# Nanobody mutations against a helix-turn-helix protein

The target was a helix-turn-helix domain-containing protein from Sphingomonadales.

Target sequence: MAQTATNQGLKEMQRKTLKVKEVAQALGISRTTIYKLISQGELQRIKLGASTLIAAESVDALLQRHAV

Starting nanobody, numbered sequentially rather than by an antibody scheme: QVQLVESGGGPVEAGGSLRLSCAASGRTSSIGIMAWFRQAPGKEREFLSVLVLQLGRASIADSVKGRFTMSRDPAKITVYLQMNGLKPEDTAVYYCAAFASLSDLARAASEEDADWGQGTQVTVSS

Backbone model:
Amino acid sequence: MAQTATNQGLKEMQRKTLKVKEVAQALGISRTTIYKLISQGELQRIKLGASTLIAAESVDALLQRHAV
Amino acid sequence: QVQLVESGGGPVEAGGSLRLSCAASGRTSSIGIMAWFRQAPGKEREFLSVLVLQLGRASIADSVKGRFTMSRDPAKITVYLQMNGLKPEDTAVYYCAAFASLSDLARAASEEDADWGQGTQVTVSS
Repeated sequence: MAQTATNQGLKEMQRKTLKVKEVAQALGISRTTIYKLISQGELQRIKLGASTLIAAESVDALLQRHAV
Repeated sequence: QVQLVESGGGPVEAGGSLRLSCAASGRTSSIGIMAWFRQAPGKEREFLSVLVLQLGRASIADSVKGRFTMSRDPAKITVYLQMNGLKPEDTAVYYCAAFASLSDLARAASEEDADWGQGTQVTVSS
């Protein structure tokens, strides 16, 4: 396995962006709720052409806020 | 329908380390989120960490960030809490919980009477 490009092999690196569908499915919420959370500033959108992606760090922050 | 078994607690000296495990069994297909909480005597339950299984991402409470790490077994529904640099104030019963959704997590965190398991005791001596 390439770790840090040399000898860790093909270990999956942590993704910085996630698809809306992935986040909705993983959190058990609707896509509509995802877009509402974006409009409220609770999730950070990253637009890539026609695609909307979610900043993975904003998901981490969302989880922490809802667990306390 | 889901059984959670926490393990790995025990006595430990200050500065020491422990790794807690939580194994889920039964009808686990609906589990999307797993979390660790703790409760010391006379205190309210405290959120420690949460992991989203499908994303493989964990979030750690600020109070233990840098000392505690949450992870999962890639092959089964088991999560871990690695605890380093333990302090006497970390003495508590540690609970694992599993949820289908963000909404379920939020509700459980706010309810005093939620159905919690037996947990695993961590006792940190000076």

All structures and effects described here were computed, not measured in experiments.

## CDR2 and the edges of the site

The first design combined G32W in CDR1 with S59Y in CDR2. G32 had grazed target A26, while S59 had hydrogen-bonded to target Q64 and the backbone of D60. The pair was expected to hurt badly. No reliable pose emerged, so crowding by one or both rings was only a guess.

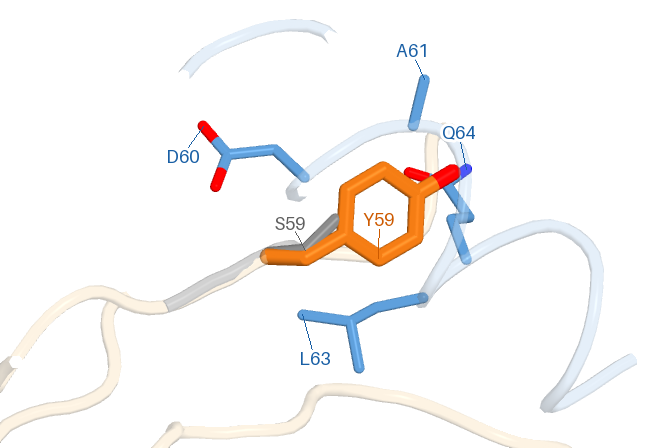
S59Y overlaid on the parent's pose, with the old side chain gray, the new one orange, and target D60, A61, L63 and Q64 blue. Each close-up shows one of several predicted models, with close polar atoms joined by dashes; the text goes by what most predictions agree on, which may be fewer bonds.

Next came R57E in CDR2 and A109Y in CDR3. R57 had formed a salt bridge with target D60, hydrogen-bonded to the R15 backbone and leaned on A56; A109 had rested on target A67. A large loss was predicted, and the complex could not be modelled with confidence. A carboxylate facing D60 would probably be repelled, though the tyrosine may have contributed.

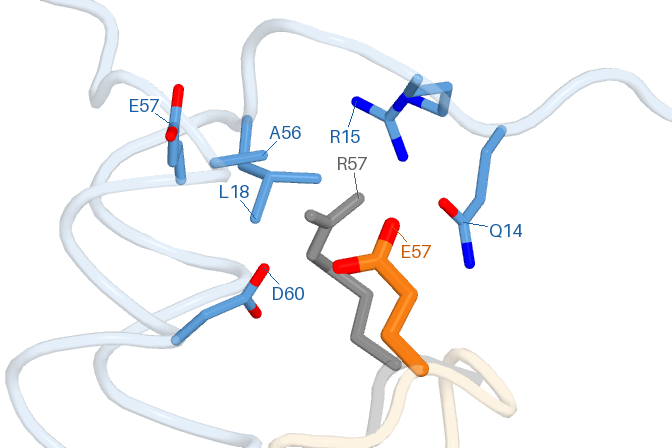
R57E overlaid on the parent's pose, with target Q14, R15, L18, A56, E57 and D60.

A108S changed a CDR3 residue with no consistent target contact. It was expected to hurt severely. The model gave no dependable pose, and the contacts did not explain why.

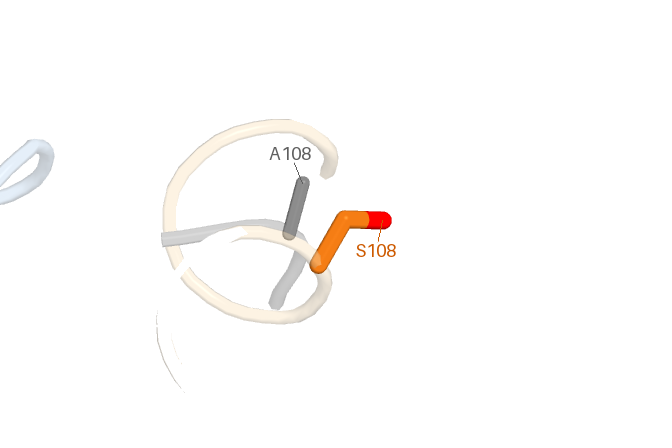
A108S overlaid on the parent's pose, with no target residue near enough to draw.

S103E altered another CDR3 residue without a regular partner. This mutation was expected to help, and the design became the parent. E103 brushed target G28 and I29, while binder S59 lost its bond to the target D60 backbone. The longer side chain may have reached that loop more easily, but such faint contacts were thin evidence.

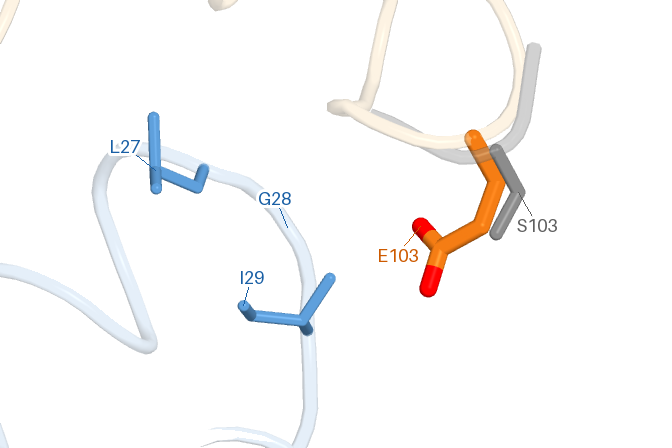
S103E beside target L27, G28 and I29.

On that parent, G32N was paired with A108S. G32 had only skimmed target A26, and A108 had no steady contact. Together they were expected to help, and both were carried forward. N32 now packed against A26 while S108 stayed unengaged, which made the asparagine a plausible but unproven source of the gain. The earlier penalty for A108S apparently depended on the rest of the sequence.

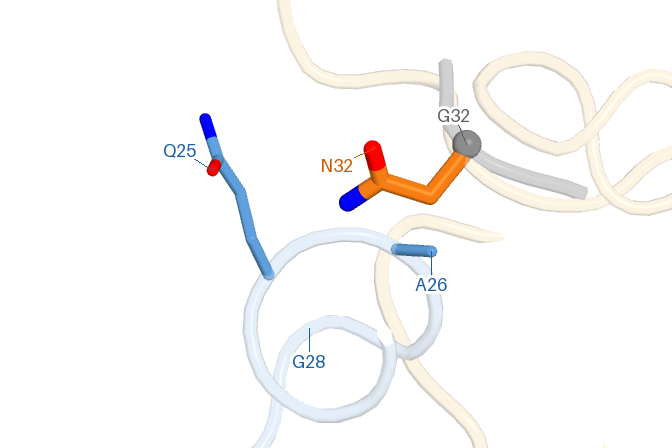
G32N beside target Q25, A26 and G28.

## Along the target's C-terminal helix

L105W and A109W enlarged two CDR3 residues that had both rested on target A67. Little change was expected, and the parent was retained. Both tryptophans touched A67; W105 also packed against target L63 and hydrogen-bonded to its backbone, and W109 reached target V68. Binder L102, however, came off target H66, perhaps cancelling the gains.

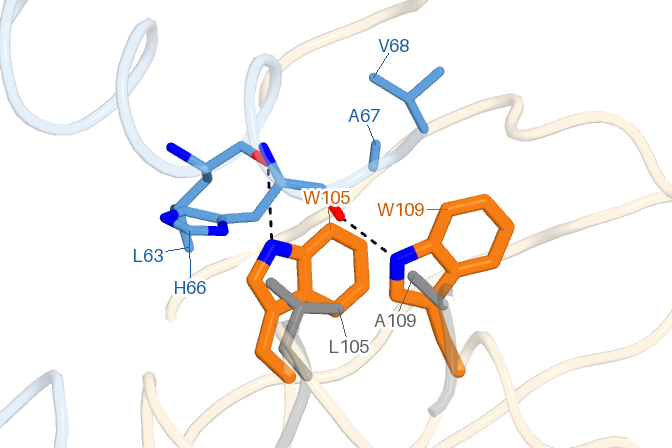
L105W and A109W with target L63, H66, A67 and V68.

S59D came with A106G in CDR3. In this parent, S59 had hydrogen-bonded to target D60 and touched Q64, and A106 had sat against target H66. The combination was expected to hurt. D59 lay against D60 without the hydrogen bond, and G106 scarcely reached H66. Either the adjacent acids or the missing methyl group could have been responsible.

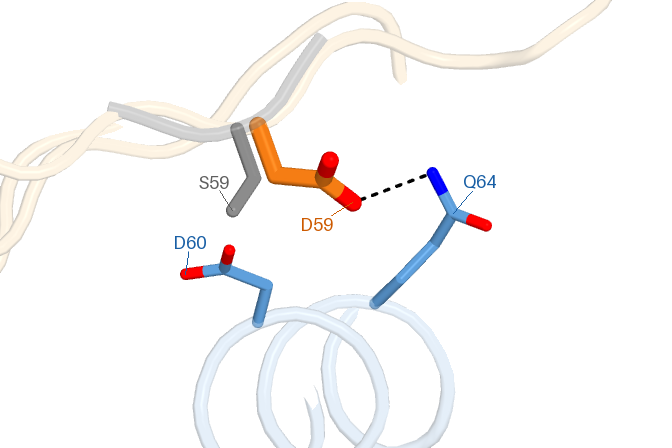
S59D with target D60 and Q64.

In CDR3, S101E and A106S replaced residues lying against target G28 and H66, respectively. The prediction was that they would hurt. Both contacts survived, and S106 added a main-chain hydrogen bond with H66, but binder A109 left target A67. A small adjustment of the loop may have cost more than the new bond returned.

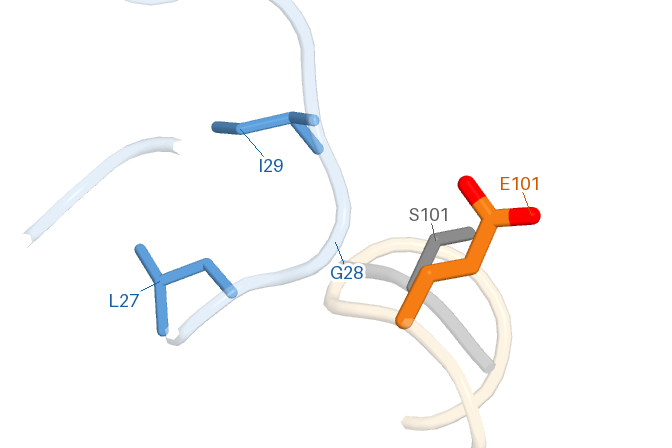
S101E near target L27, G28 and I29.

R57K and S59K put two lysines into CDR2, where R57 had engaged target R15, A56 and D60, and S59 target D60 and Q64. They were expected to hurt greatly. K57 kept the salt bridge and touched target V59 but lost the R15 bond; K59 stretched past target L63 and Q64 to the H66 backbone. The pose shifted, and despite some new contacts, binder N32 left target A26 and framework residues F47 and I60 let go of target Q64. The lysines seemed not to fit the original arrangement.

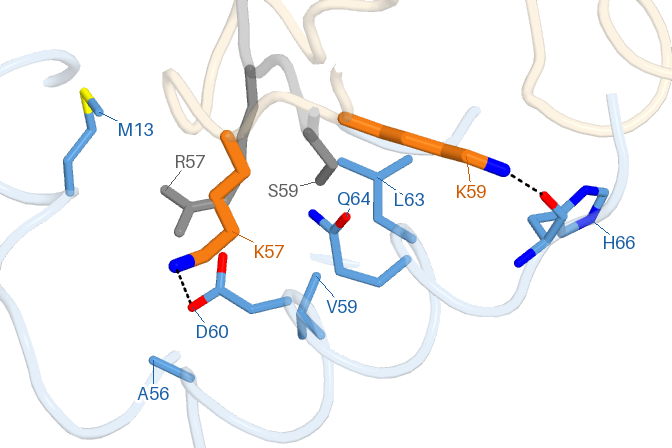
R57K and S59K with target M13, A56, V59, D60, L63, Q64 and H66.

L105N swapped the leucine on target A67 for a polar residue of similar size. Substantial harm was predicted. N105 found no stable partner, and binder A106 and A109 lost target H66 and A67, although binder L102 gained packing with target L27. A hydrophobic side chain at 105 probably held this stretch of CDR3 against the helix.

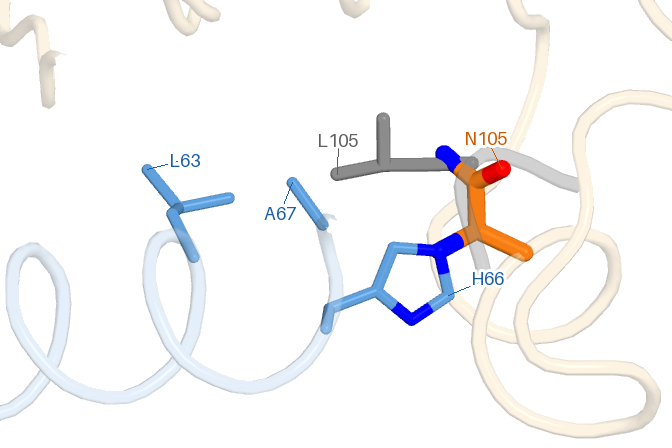
L105N with target L63, H66 and A67.

A106V added branching to the alanine that faced target H66, and was expected to hurt. The valine still met H66, and binder S59 regained its bond to the target D60 backbone, but binder F47, L102 and A109 lost target Q64, H66 and A67, respectively. The extra bulk may have propped the surfaces apart.

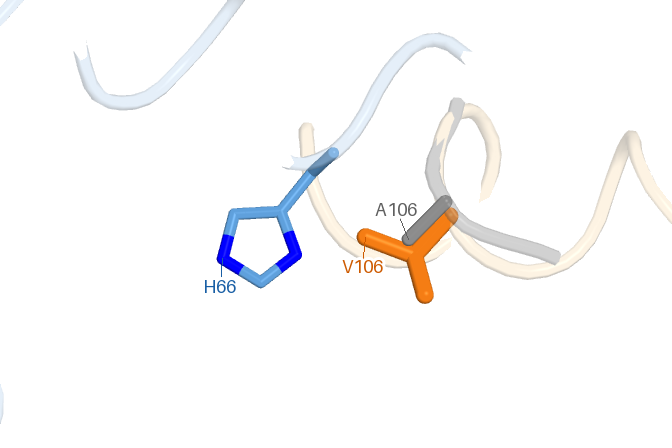
A106V against target H66.

R57K was then made alone, at the arginine spanning target R15, A56 and D60. It was expected to hurt sharply. Lysine preserved only the D60 salt bridge. Positive charge thus appeared insufficient, probably because arginine's broad guanidinium group could serve the acid and the R15 backbone at once.

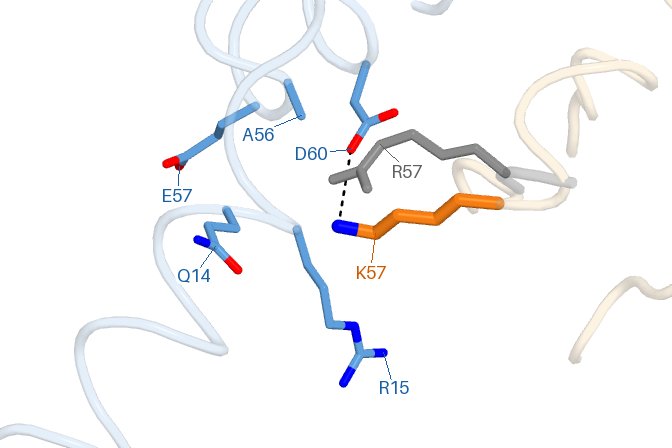
R57K with target Q14, R15, A56, E57 and D60.

Also in CDR2, L55M accompanied S59N. L55 had touched target E22 and A26, and S59 target D60 and Q64. The predicted penalty was large. M55 lay against target L18, V23 and A26, and N59 met D60 without a hydrogen bond. Binder F47, V50 and R57 lost packing with target Q64, L63 and A56, respectively, suggesting that one or both mutations loosened the fit along the helix.

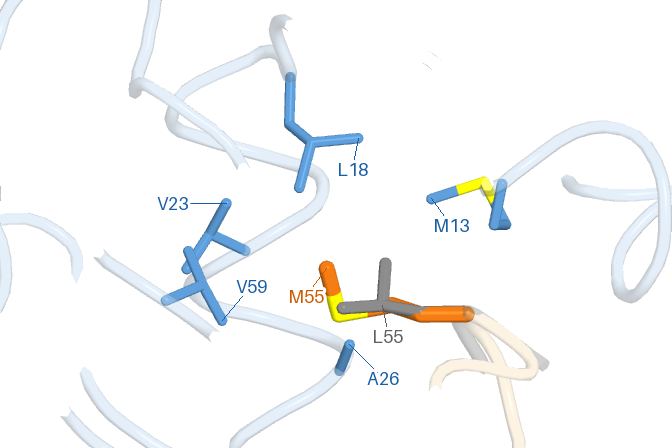
L55M, with the parent overlaid on the new pose, near target M13, L18, V23, A26 and V59.

S59A removed the hydroxyl that had bonded to target D60, while L105Y replaced the leucine on target A67. This was expected neither to help nor to hurt appreciably, so the parent stayed. Y105 packed against target L63 and H66 and bonded to the L63 backbone, but A59 hardly reached the target. Binder L102 traded target H66 for L27, and binder F47 and A109 lost helix contacts. As with tryptophan, gains from a ring at 105 may have been offset elsewhere.

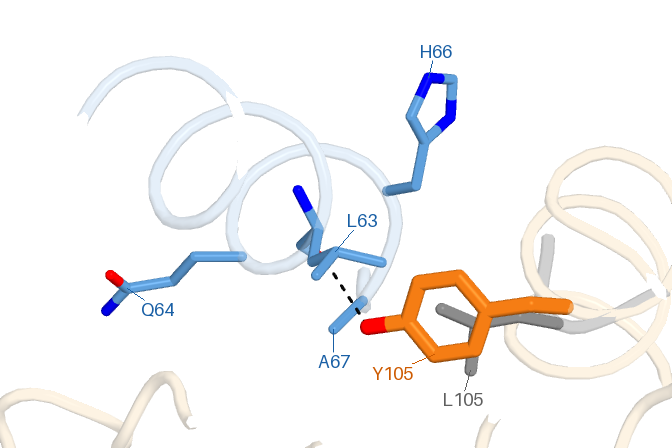
L105Y with target L63, Q64, H66 and A67.

## The surface around target L27

V52F in CDR2 was combined with L102V in CDR3. V52 had contacted target A26, L27 and L63; L102 had packed against target L62 and H66 and shared a main-chain hydrogen bond with L27. The pair was expected to hurt considerably. F52 added target V59, and V102 kept the bond but now packed against target L27, I29 and L63. Binder E103 settled onto I29, while binder N32 and Q54 both lost A26. The ring may have displaced its neighbours, though its effect could not be separated from the valine's.

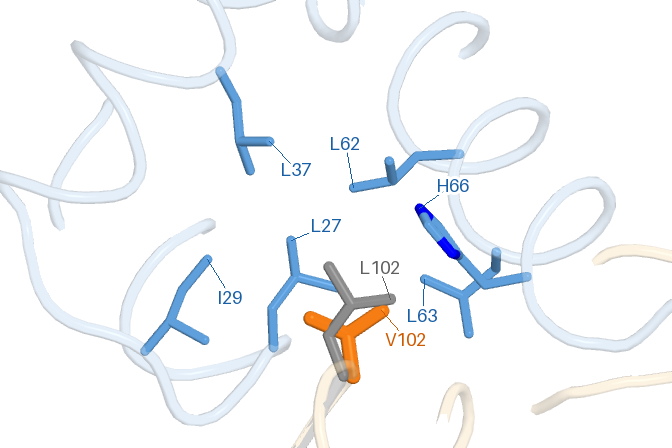
L102V among target L27, I29, L37, L62, L63 and H66.

L102Y alone replaced that same leucine on target L62 and H66. It was expected to hurt. Tyrosine retained the old contacts, added target L27 and L37, and hydrogen-bonded to H66, while binder E103 again settled onto target I29. These contacts did not explain the loss; crowding or partial burial of the hydroxyl was possible.

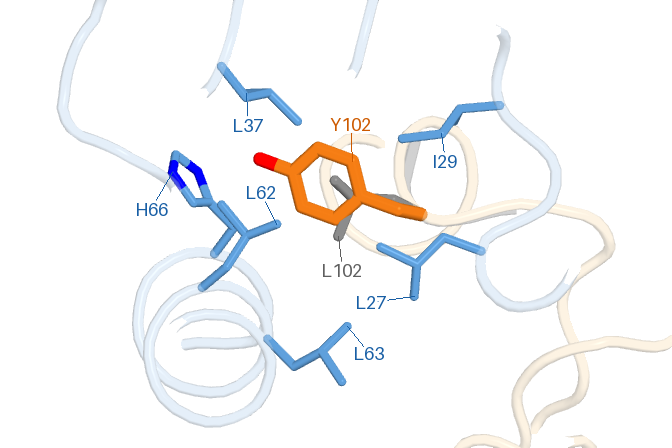
L102Y among target L27, I29, L37, L62, L63 and H66.

G56N in CDR2 came with A100L in CDR3. G56 had lacked a consistent contact, and A100 had just grazed target L27 and G28. The two were expected to help, and this design became the parent. Neither residue gained a contact, so the cause was unclear. Better support for the loops was conceivable, but neither mutation was tested alone.

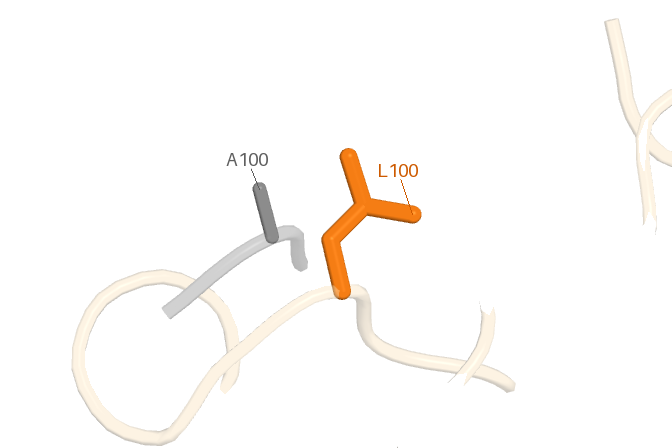
A100L, with no target residue near enough to draw.

V52R and E103A were made on that parent, in which V52 had packed against target A26 and L27, and E103 had brushed target G28, I29 and T33. They were expected to hurt badly, and no trustworthy pose resulted. Forcing a long, charged side chain onto a nonpolar patch was a likely cause, although losing the previously helpful glutamate could also have mattered.

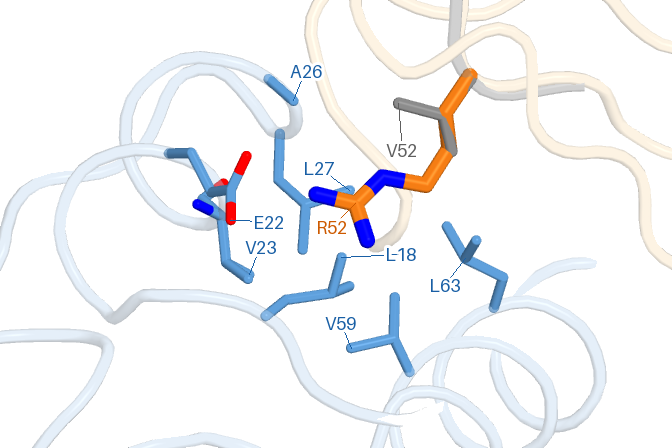
V52R overlaid on the parent's pose, with target L18, E22, V23, A26, L27, V59 and L63.

## The whole interface

The best design carried G32N, G56N, A100L, S103E and A108S, which together were expected to help greatly relative to the start. Its interface was modelled with confidence.

Final sequence: QVQLVESGGGPVEAGGSLRLSCAASGRTSSINIMAWFRQAPGKEREFLSVLVLQLNRASIADSVKGRFTMSRDPAKITVYLQMNGLKPEDTAVYYCAAFLSLEDLARSASEEDADWGQGTQVTVSS

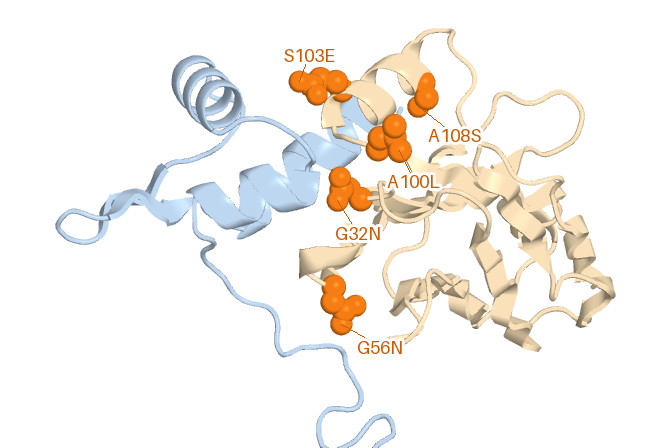
The final complex, with the target pale blue, the binder pale orange and side chains that differ from the start as orange spheres.

The predictions favored keeping the central contacts and adjusting their margins. In CDR2, that meant arginine at 57, which in the final model paired with target D60 and hydrogen-bonded to Q14 and the R15 backbone; even lysine was a poor substitute. Binder V52 supplied a compact nonpolar surface for target A26 and L27, with binder N32, Q54 and L55 gathered around A26. A small residue seemed to suit binder position 59, since every design with something larger than serine there fared worse, though always alongside another mutation.

In CDR3, the predictions favored leucine at 102, bonded through its backbone to target L27 and packed against I29, L62 and H66. They also favored a large hydrophobic residue at 105, where designs with aromatics brought no net gain, and alanine at 106. Those residues covered the target's C-terminal helix together with binder F47, V50 and A109.

The likely things to avoid were charge at binder positions 52 and 59, a small polar residue at 105, and added bulk at 102 or 106. Extra contacts at a mutated residue were a poor guide to predicted binding, especially when its neighbours lost theirs.